Tuning an antibody Fv against an RNA polymerase alpha C-terminal domain protein

This site asks a binder to deal with oily and charged side chains at close quarters. The target is an RNA polymerase alpha subunit C-terminal domain-containing protein from Phocaeicola, possibly just one domain of it, and its largely helical face mixes isoleucines, leucine and tyrosines with lysines, arginine and acidic residues. Covering the nonpolar parts risks cutting those charges off from water.

Target sequence: MGIVEKKLRTMAIRALCQGGFMKVNWCMRNEVKYTIESINVEVLIGTPDEDFKKYRGVGDKVLVEILKIRDKVKSLYNYD

Starting Fv: VH: EVQLQQSGAELVRPGALVKLSCKASGFTSDLDILHWVKQRPEQGLEWIGRILISLDRTIYDPKFQGKASITADTSSNTAYLQLSSLTSEDTAVYYCARDEHDVFFSWLAYWGQGTSVTVSS VL: DIQMTQSPASLSVSVGETVTITCRASENIDEDVAWYQQKQGKSPQLLVYAADELGDGVPSRFSGSGSGTQYSLKINSLQSEDFGNYYCQHSENGPRLTFGGGTKLEIK

Structure prediction before any mutation:
């Protein structure tokens, strides 16, 4: 996974945190490391794909990362 | 100290039923996702299944459907693995392991010490 | 279902050598790979998660790498305590776990 993909993942986490989909504890000021304290699972899973684009910094590439997160959460919490 | 403490060794006869336990202690968060893993003598690791404790939902490897039953008791922070209709193929060490994850990755950072089950005539 | 093919199945090496163990996934698994060490008679212990992140307390002579379908665990400057079994692992969609077949690392 390249540096660009790691930045996209961090941007996705930031957007989801700002949108109220999760609470995140940022371990460093540059936000390179973090821990996820909680996930609002039902809201995350129930949000239409296009609605994520309303949050700051979410273009097509960041949206792909957000959808990967949603799919992982669906799998972990057995919503499929 | 953080640990997953498993129940003691079992020597059982074919056709019997056994229930193994795995108690979590020392964790700062509640046990939520816990896996059971089988290892026969001199063999690799086989995933049996997992329980999502908060929703009381289980998923099993198809190979263990009907063989294994995973439950949990949140009041005692203990998970259980029940194995039925035992045969010599069930002779193995059984591990519990706590799923650690973020929203991209999962890994098993904490493992119990293992419980040996021996099925003999 | 995703298959994890681990190689080699066994390896005989001397202390001080460098070893690479590989896992190949049947499809892209987006670096969601963990590596475990299991010493004789002990439970497995985490070495690496997320393909390249070292677990807490794991010596820096261990490293993970890879992307897509190909992943590796590297052990630099092998020590006597490193002999044992090694397993890769992926969490499949539908939260199933898949382990590689294992690699037995023996002293030459």
């Amino acid at each position: 996974m390249g540096i660009v993909e790691k930045k996209l993942r961090t941007m996705a986490i930031r957007a989801l945190c700002q949108g109220g989909f999760m609470k995140v504890n940022w371990c460093m000021r540059n936000e390179v490391k973090y821990t996820i304290e909680s996930i609002n699972v039902e809201v995350l899973i129930g949000t239409p794909d296009e609605d994520f684009k309303k949050y700051r910094g979410v273009g097509d590439k960041v949206l792909v990362e957000i959808l990967k997160i949603r799919d992982k959460v669906k799998s972990l919490y057995n919503y499929d | 100290e953080v640990q997953l403490q498993q129940s003691g060794a079992e020597l059982v006869r074919p056709g019997a039923l056994v229930k193994l336990s795995c108690k979590a202690s020392g964790f700062t968060s509640d046990l939520d996702i816990l896996h059971w893993v089988k290892q026969r003598p001199e063999q690799g690791l086989e995933w049996i299944g997992r329980i999502l404790i908060s929703l009381d939902r289980t998923i099993y490897d198809p190979k263990f459907q009907g063989k294994a039953s995973i439950t949990a008791d949140t009041s005692s922070n203990t998970a259980y693995l029940q194995l039925s209709s035992l045969t010599s193929e069930d002779t193995a060490v059984y591990y519990c392991a706590r799923d650690e994850h973020d929203v991209f990755f999962s890994w098993l950072a904490y493992w119990g010490q293992g419980t040996s089950v021996t099925v003999s005539s | 279902d995703i298959q994890m093919t681990q190689s080699p199945a066994s390896l005989s090496v001397s202390v001080g050598e460098t070893v690479t163990i590989t896992c190949r996934a049947s499809e892209n698994i987006d670096e969601d790979v963990a590596w475990y060490q299991q010493k004789q008679g002990k439970s497995p212990q985490l070495l690496v998660y997320a393909a390249d992140e070292l677990g807490d307390g794991v010596p820096s002579r261990f490293s993970g790498s890879g992307s897509g379908t190909q992943y590796s665990l590297k052990i630099n400057s092998l020590q006597s305590e490193d002999f044992g079994n090694y397993y890769c692992q992926h969490s499949e969609n539908g939260p199933r776990l898949t382990f590689g077949g294992g690699t037995k690392l023996e002293i030459k």

All structures here are computed, and every verdict on binding comes from a prediction about the interface, not from a measurement. Numbering runs sequentially along each chain, without an antibody numbering scheme, and binder residues are marked VH or VL.

In the starting model, CDR-H3 sets VH V103 against target I36 and I69, and VH F104 against target R9, I13 and I69. CDR-H2 lies along target L76, Y77 and N78, while the acidic CDR-L1 pairs with target R9, K68 and K72. Each step is compared with the parent, meaning the best design so far.

1. VH H101N + VL E31L has a negative predicted effect. In the parent, VH H101 rests on target L76, and VL E31 touches target M1 and forms a salt bridge with R9. The variant has no reliable pose, so neither change can be singled out, and both are dropped.

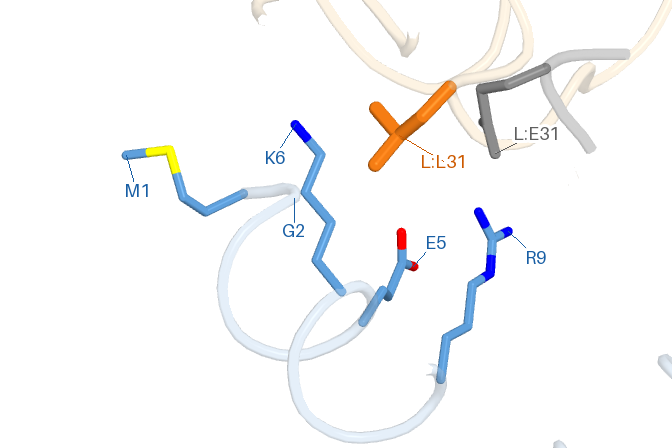
VL E31L near target M1, E5, K6 and R9, with the old side chain gray, the new one orange and target residues blue. Only one of the repeated predictions is pictured each time, with dashes for its possible hydrogen bonds; the description keeps to bonds found in a majority of the models.

2. For VH I59T + VH F104N, the predicted effect is negative. VH I59 lies against target N78 in the parent, and VH F104 covers target R9, I13 and I69. A small amide is probably a poor cover for isoleucines, but the variant cannot be placed confidently enough to check.

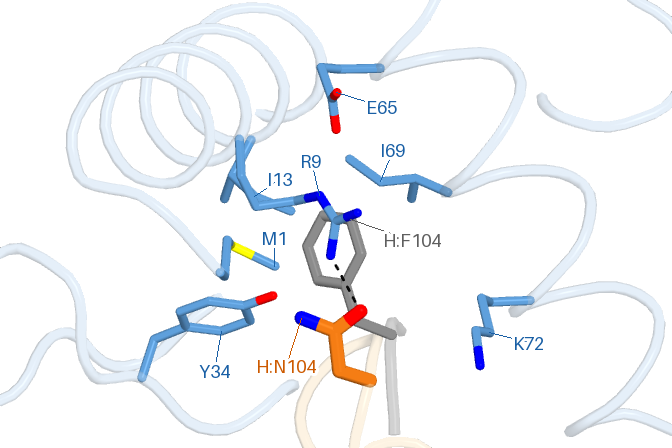
VH F104N among target R9, I13, Y34, E65, I69 and K72.

3. VL E31D is predicted to be about neutral, so the parent stays. The shorter acid still touches target M1 and still sits near the like charge of target E5, but loses the salt bridge to R9. That bridge seems to contribute little on balance here.

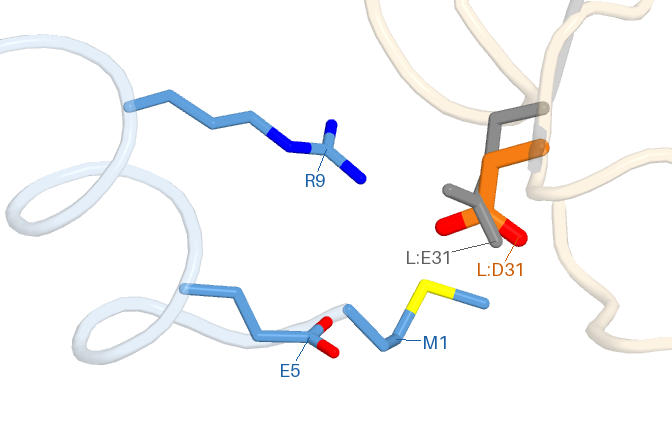
VL E31D beside target M1, E5 and R9.

4. VH L52W + VH I59T + VL N93L comes out negative in the prediction. The original residues meet target Y77, N78 and, marginally, S75, respectively. Tryptophan could crowd this end of the helix, but with no dependable pose the cause stays open.

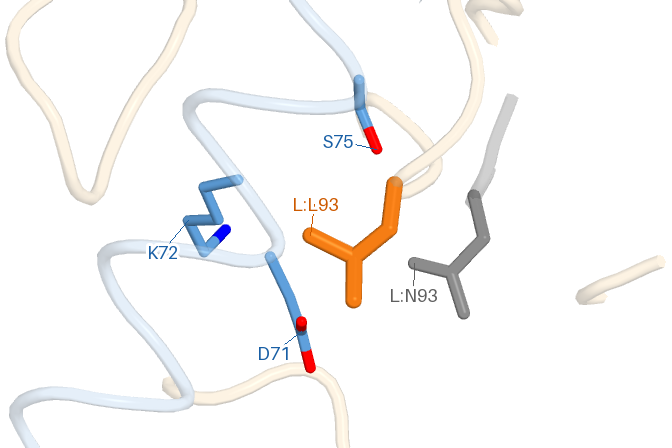
VL N93L with target D71, K72 and S75.

5. The predicted effect of VH L52I + VH F104N + VL S91Y is negative. In the parent, VH L52 leans on target Y77 and VL S91 only grazes target K72. No convincing complex emerges for the variant. Sharing VH F104N with step 2 makes the lost ring a suspect, though neither step isolates it.

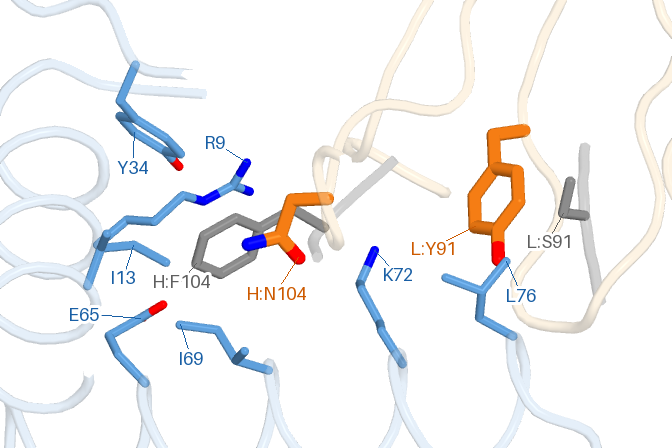
VH F104N and VL S91Y with target R9, I13, I69, K72 and L76.

6. VH R50H + VH L52K + VL D52H gives a negative predicted effect. The parent uses VH R50 to hydrogen-bond to the target L76 backbone and VH L52 to cover target Y77, while VL D52 just reaches target K6. Shortening the donor or putting charge against the tyrosine could each be costly, but the variant's placement is uncertain.

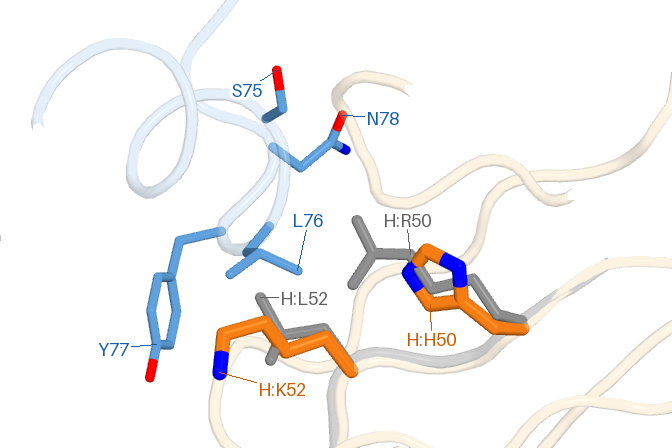
VH L52K and VH R50H laid onto the parent's pose, beside target S75, L76, Y77 and N78.

7. With VH F104V + VH S106Y + VL N93T, the prediction is essentially unchanged, and the parent is kept. The Fv shifts: VH V104 meets target R9 and K72, leaving the isoleucines, VH Y106 trades a hydrogen bond to target K72 for packing against L76, and VL T93 settles on target S75. VH T28 and S29 gain hydrogen bonds to target E37, while VH H101 leaves target L76 and VL D32 loses its salt bridge to target K72. Gains and losses apparently cancel.

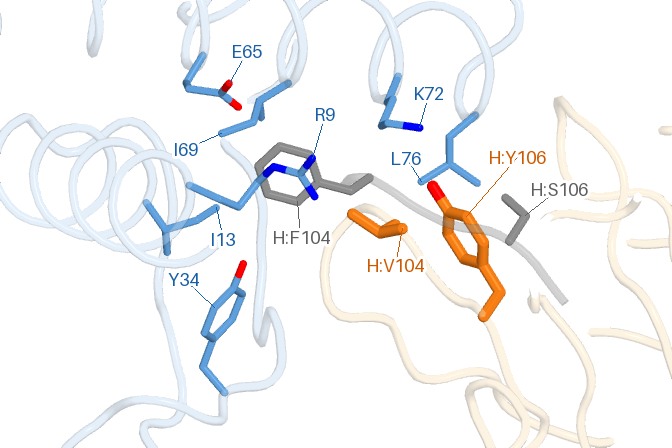
VH F104V and VH S106Y with target R9, I13, I69, K72 and L76.

8. VH D32N + VH V103L has a positive predicted effect and becomes the parent. Leucine keeps valine's contacts with target I36 and I69 and extends to M22, plausibly filling this nonpolar patch better. VH R50 also gains a hydrogen bond to the target S75 backbone, and VH D102 comes against target Y34. VH position 32 has no steady contact before or after, but removing its charge could matter indirectly, so the credit belongs to the pair.

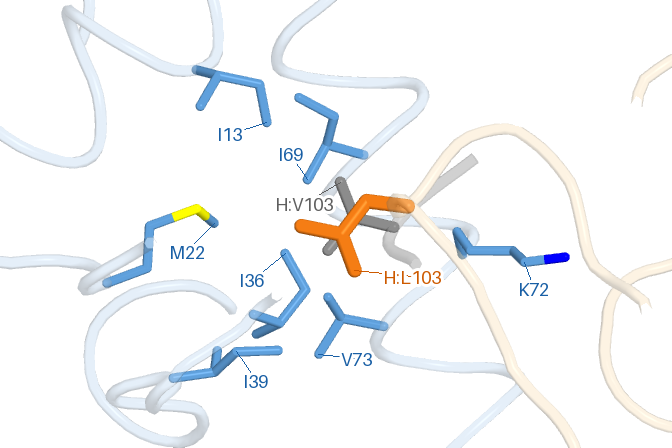
VH V103L among target I13, M22, I36, I39, I69 and V73.

9. For VH F105L, the predicted effect is positive, and the change is carried forward. Phenylalanine touches target M1 whereas leucine has no lasting contact, so local packing does not explain the gain. It may come from the shifted pose, in which VH H101 makes a backbone-to-backbone hydrogen bond with target I36, VH L103 reaches target V73 and VH F104 meets target K72. In exchange, VH R50, I59 and H101 let go of target S75, N78 and L76, respectively.

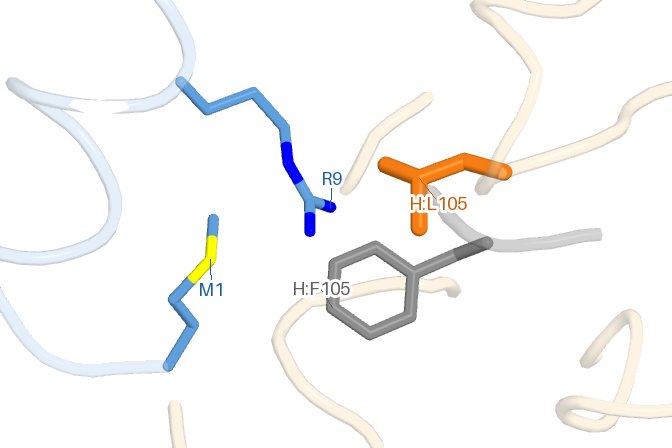
VH F105L with target M1 and R9.

10. VH L103D + VH F104Q + VL E31D is strongly negative in the prediction. The parent's VH L103 sits on target I36 and V73, its VH F104 lies along target R9 and K72, and VL E31 hardly reaches target K33. The variant finds no trustworthy pose. Burying a carboxylate among aliphatic side chains is a likely penalty, although the changes are not separated.

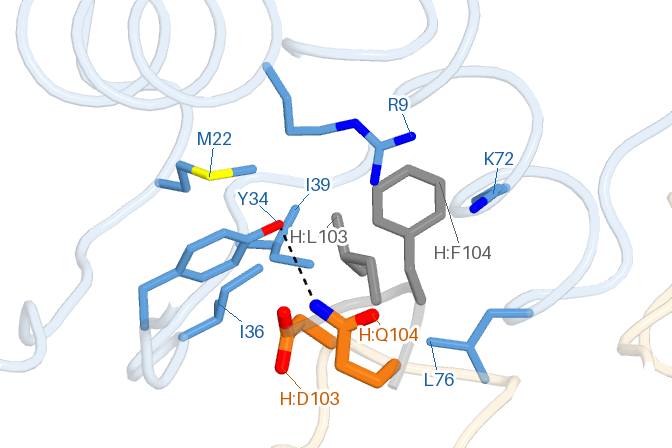
VH L103D and VH F104Q with target R9, M22, Y34, I36 and K72.

11. VL P95R has a negative predicted effect and is not kept. Where proline has no steady contact, arginine lies against target S75 and hydrogen-bonds to its backbone and to target N78. The Fv moves, however: VH R50 and H101 pick up target L76, while VH L55 leaves target Y77 and VL A50 leaves target K33. Attractive local bonds seem not to repay the rearrangement.

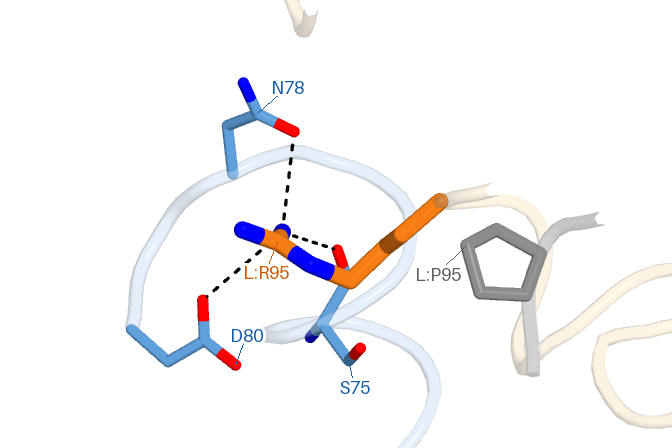
VL P95R beside target S75, N78 and D80.

12. The predicted effect of VH D56G + VH L105F + VL P95R is positive, making this the parent. The restored VH F105 lies against target R9 and hydrogen-bonds through its backbone to target K72, and VL R95 rests on target S75. In the new pose, VH R50 bonds to target S75 and N78 and VH H101 regains target L76, while VH S29, L31 and L55 release target E37, I39 and Y77. VH position 56 has no steady contact either way, though glycine may let CDR-H2 relax. Steps 9 and 11 argue against the other two changes individually, so their value appears to depend on context.

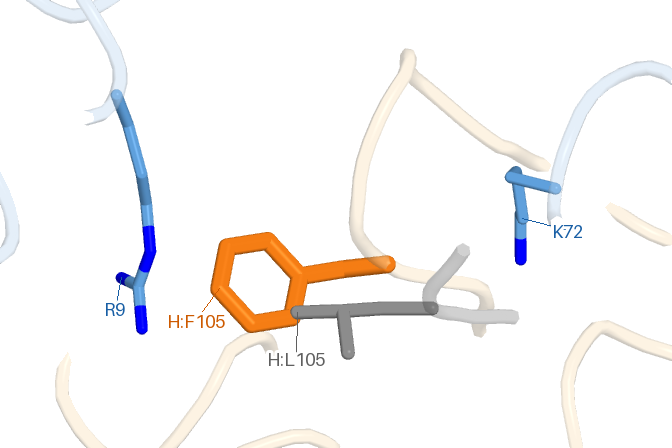
VH L105F near target R9 and K72, with the old binder laid onto the new pose.

13. VL Y49F + VL N93T brings a large negative predicted effect. VL N93 lies against target K72 and makes a backbone hydrogen bond to target S75, whereas threonine only brushes K72 and L76. The Fv shifts toward target I36 and E37, VH L103 loses target I13 and M22, and VH R50 loses target S75. VL N93T is tolerated in the step 7 combination, and framework position VL 49 could act without touching the target, so the blame cannot be assigned.

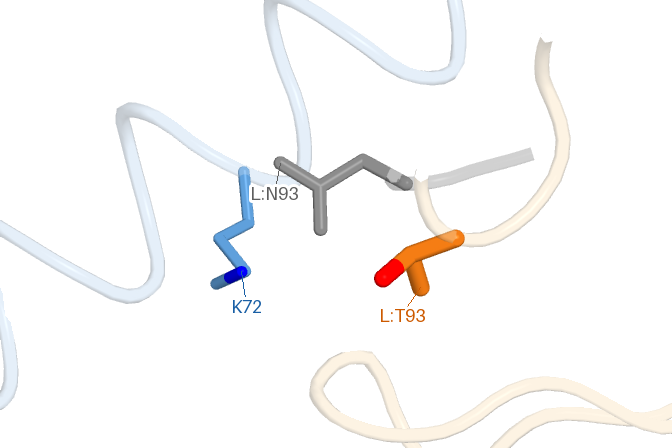
VL N93T near target K72, with the old binder laid onto the new pose.

14. For VH L103Y + VH S106I + VL Y49K, the predicted effect is strongly negative. The parent's VH L103 nestles among target I13, M22, Y34, I36 and I69, VH S106 hydrogen-bonds to target K72, and VL Y49 has no steady contact. Tyrosine may be too large for that pocket, and isoleucine lacks serine's hydroxyl, but there is no reliable pose to test either idea.

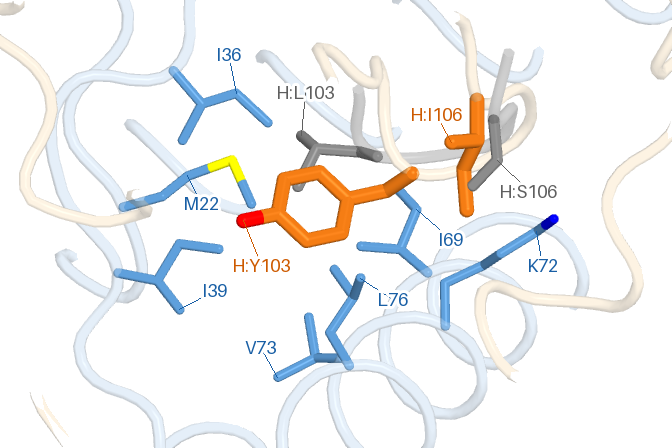
VH L103Y and VH S106I with target M22, I36, I69, K72 and L76.

15. VH D99G + VL R95K is predicted to be strongly negative. Lysine exchanges arginine's contact with target S75 for a salt bridge to D80, and glycine gives up a marginal contact with target L76. Elsewhere, salt bridges from VL D30 to target K68 and from VL E53 to target K6 disappear. Those losses, or a loosened CDR-H3 base, may outweigh the new ion pair.

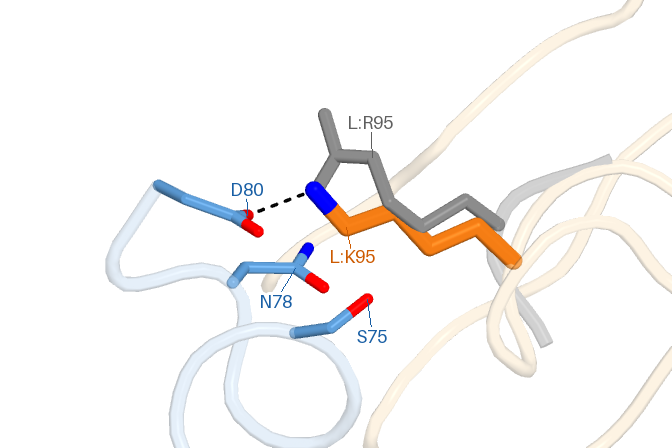
VL R95K near target S75, N78 and D80, with the old binder laid onto the new pose.

16. VH F104L alone has a large negative predicted effect. The ring spans target R9, I13, E65, K68 and I69, whereas leucine touches target M1 and makes a backbone hydrogen bond to K72. As the pose moves, VH F105 loses target R9 and K72, and VH R50 switches from the backbone of target S75 to that of L76. Hydrophobicity alone seems insufficient in this parent: a broad ring can cover both the isoleucines and the carbon stems of their charged neighbours.

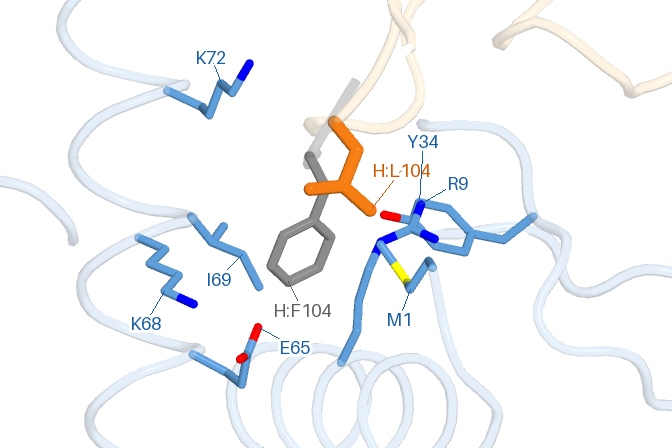
VH F104L with target M1, R9, E65, K68, I69 and K72.

17. With VH L31M + VH R50F, the predicted effect is strongly negative. Methionine keeps leucine's contacts with target L76 and Y77. Phenylalanine rests on target L76 but cannot replace arginine's hydrogen bonds to the S75 backbone and N78, and VL N93 also loses its bond to target S75. The contacts point toward VH R50F, though it is not tested alone.

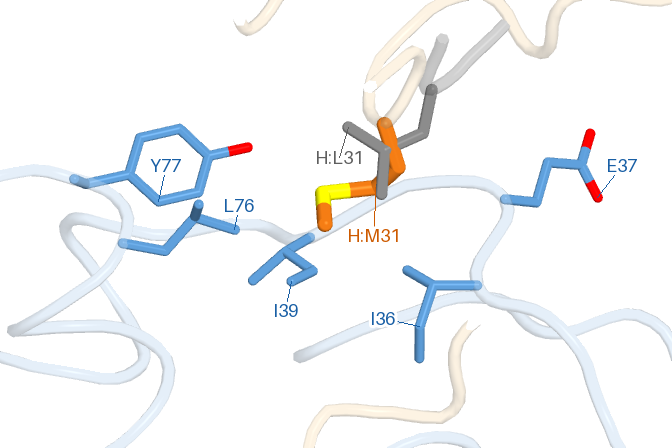
VH L31M near target I36, I39, L76 and Y77, with the old binder laid onto the new pose.

18. VH F104L + VL E31S has a negative predicted effect, and the parent stands. Of the ring's packing partners leucine keeps only target R9, adding a backbone hydrogen bond to K72. Serine loses both the salt bridge to target R9 and the unfavorable approach to E5. The Fv shifts, bringing CDR-H1 onto target I36, E37 and S38 and drawing VH L103 off target I13. The penalty is milder than in step 16, so VL E31S may partly compensate in this setting.

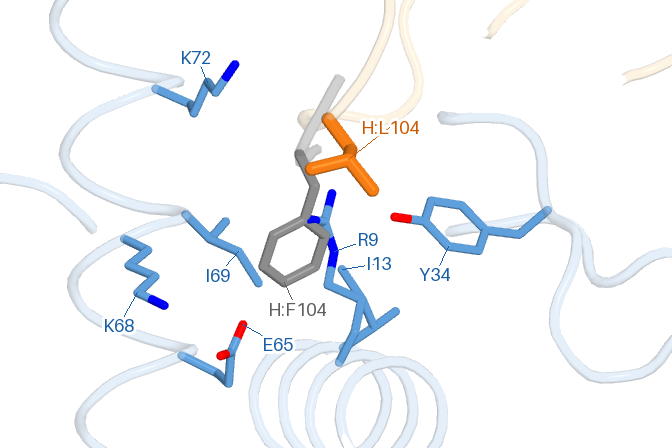
VH F104L with target R9, I13, Y34, E65, K68, I69 and K72.

The best design overall is the one from step 12, whose predicted binding is far better than the start's and whose interface is modelled with confidence. It carries VH D32N + VH D56G + VH V103L + VL P95R, with VH F105 back to its original identity.

Final Fv: VH: EVQLQQSGAELVRPGALVKLSCKASGFTSDLNILHWVKQRPEQGLEWIGRILISLGRTIYDPKFQGKASITADTSSNTAYLQLSSLTSEDTAVYYCARDEHDLFFSWLAYWGQGTSVTVSS VL: DIQMTQSPASLSVSVGETVTITCRASENIDEDVAWYQQKQGKSPQLLVYAADELGDGVPSRFSGSGSGTQYSLKINSLQSEDFGNYYCQHSENGRRLTFGGGTKLEIK

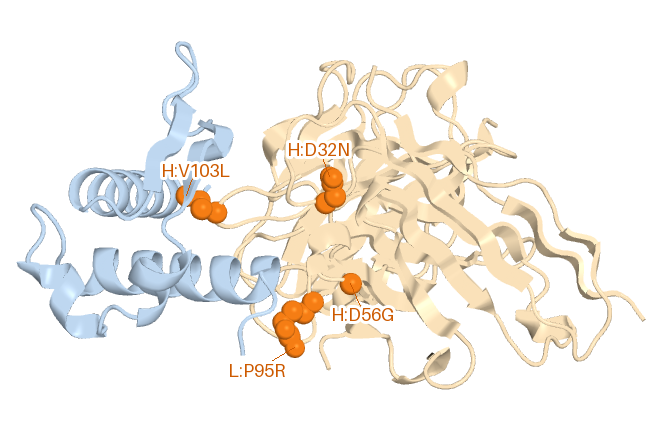
The final complex, with the target pale blue, the binder pale orange and side chains that differ from the start as orange spheres.

For this target, the predictions favor a nonpolar CDR-H3 tip. Leucine at VH 103 fits among target I13, M22, Y34, I36 and I69, and phenylalanine at VH 104 covers the neighbouring surface between R9 and K68. The ring has the most direct support, since even leucine is a costly substitute, and its removal breaks even only in one combination with a rearranged interface. VH 105 is more adaptable, taking leucine or phenylalanine according to context.

Around target S75 to N78, the models favor nonpolar cover from VH L31, I33 and L52, together with hydrogen bonds from VH R50, VH R57 and the VL N93 backbone. VL R95 is favored only in combination. The target's basic rim is met by acids, VL D30 at K68 and VL D52 and E53 at K6, and by the small hydroxyl of VH S106 at K72. The bridge from VL E31 to target R9 looks more dispensable.

The predictions disfavor combinations that put charge or a bulky aromatic at VH 103, put an amide at VH 104, or remove the arginine at VH 50. They also argue against keeping a change just for its new hydrogen bond or salt bridge, since contacts elsewhere in the interface can be lost along the way.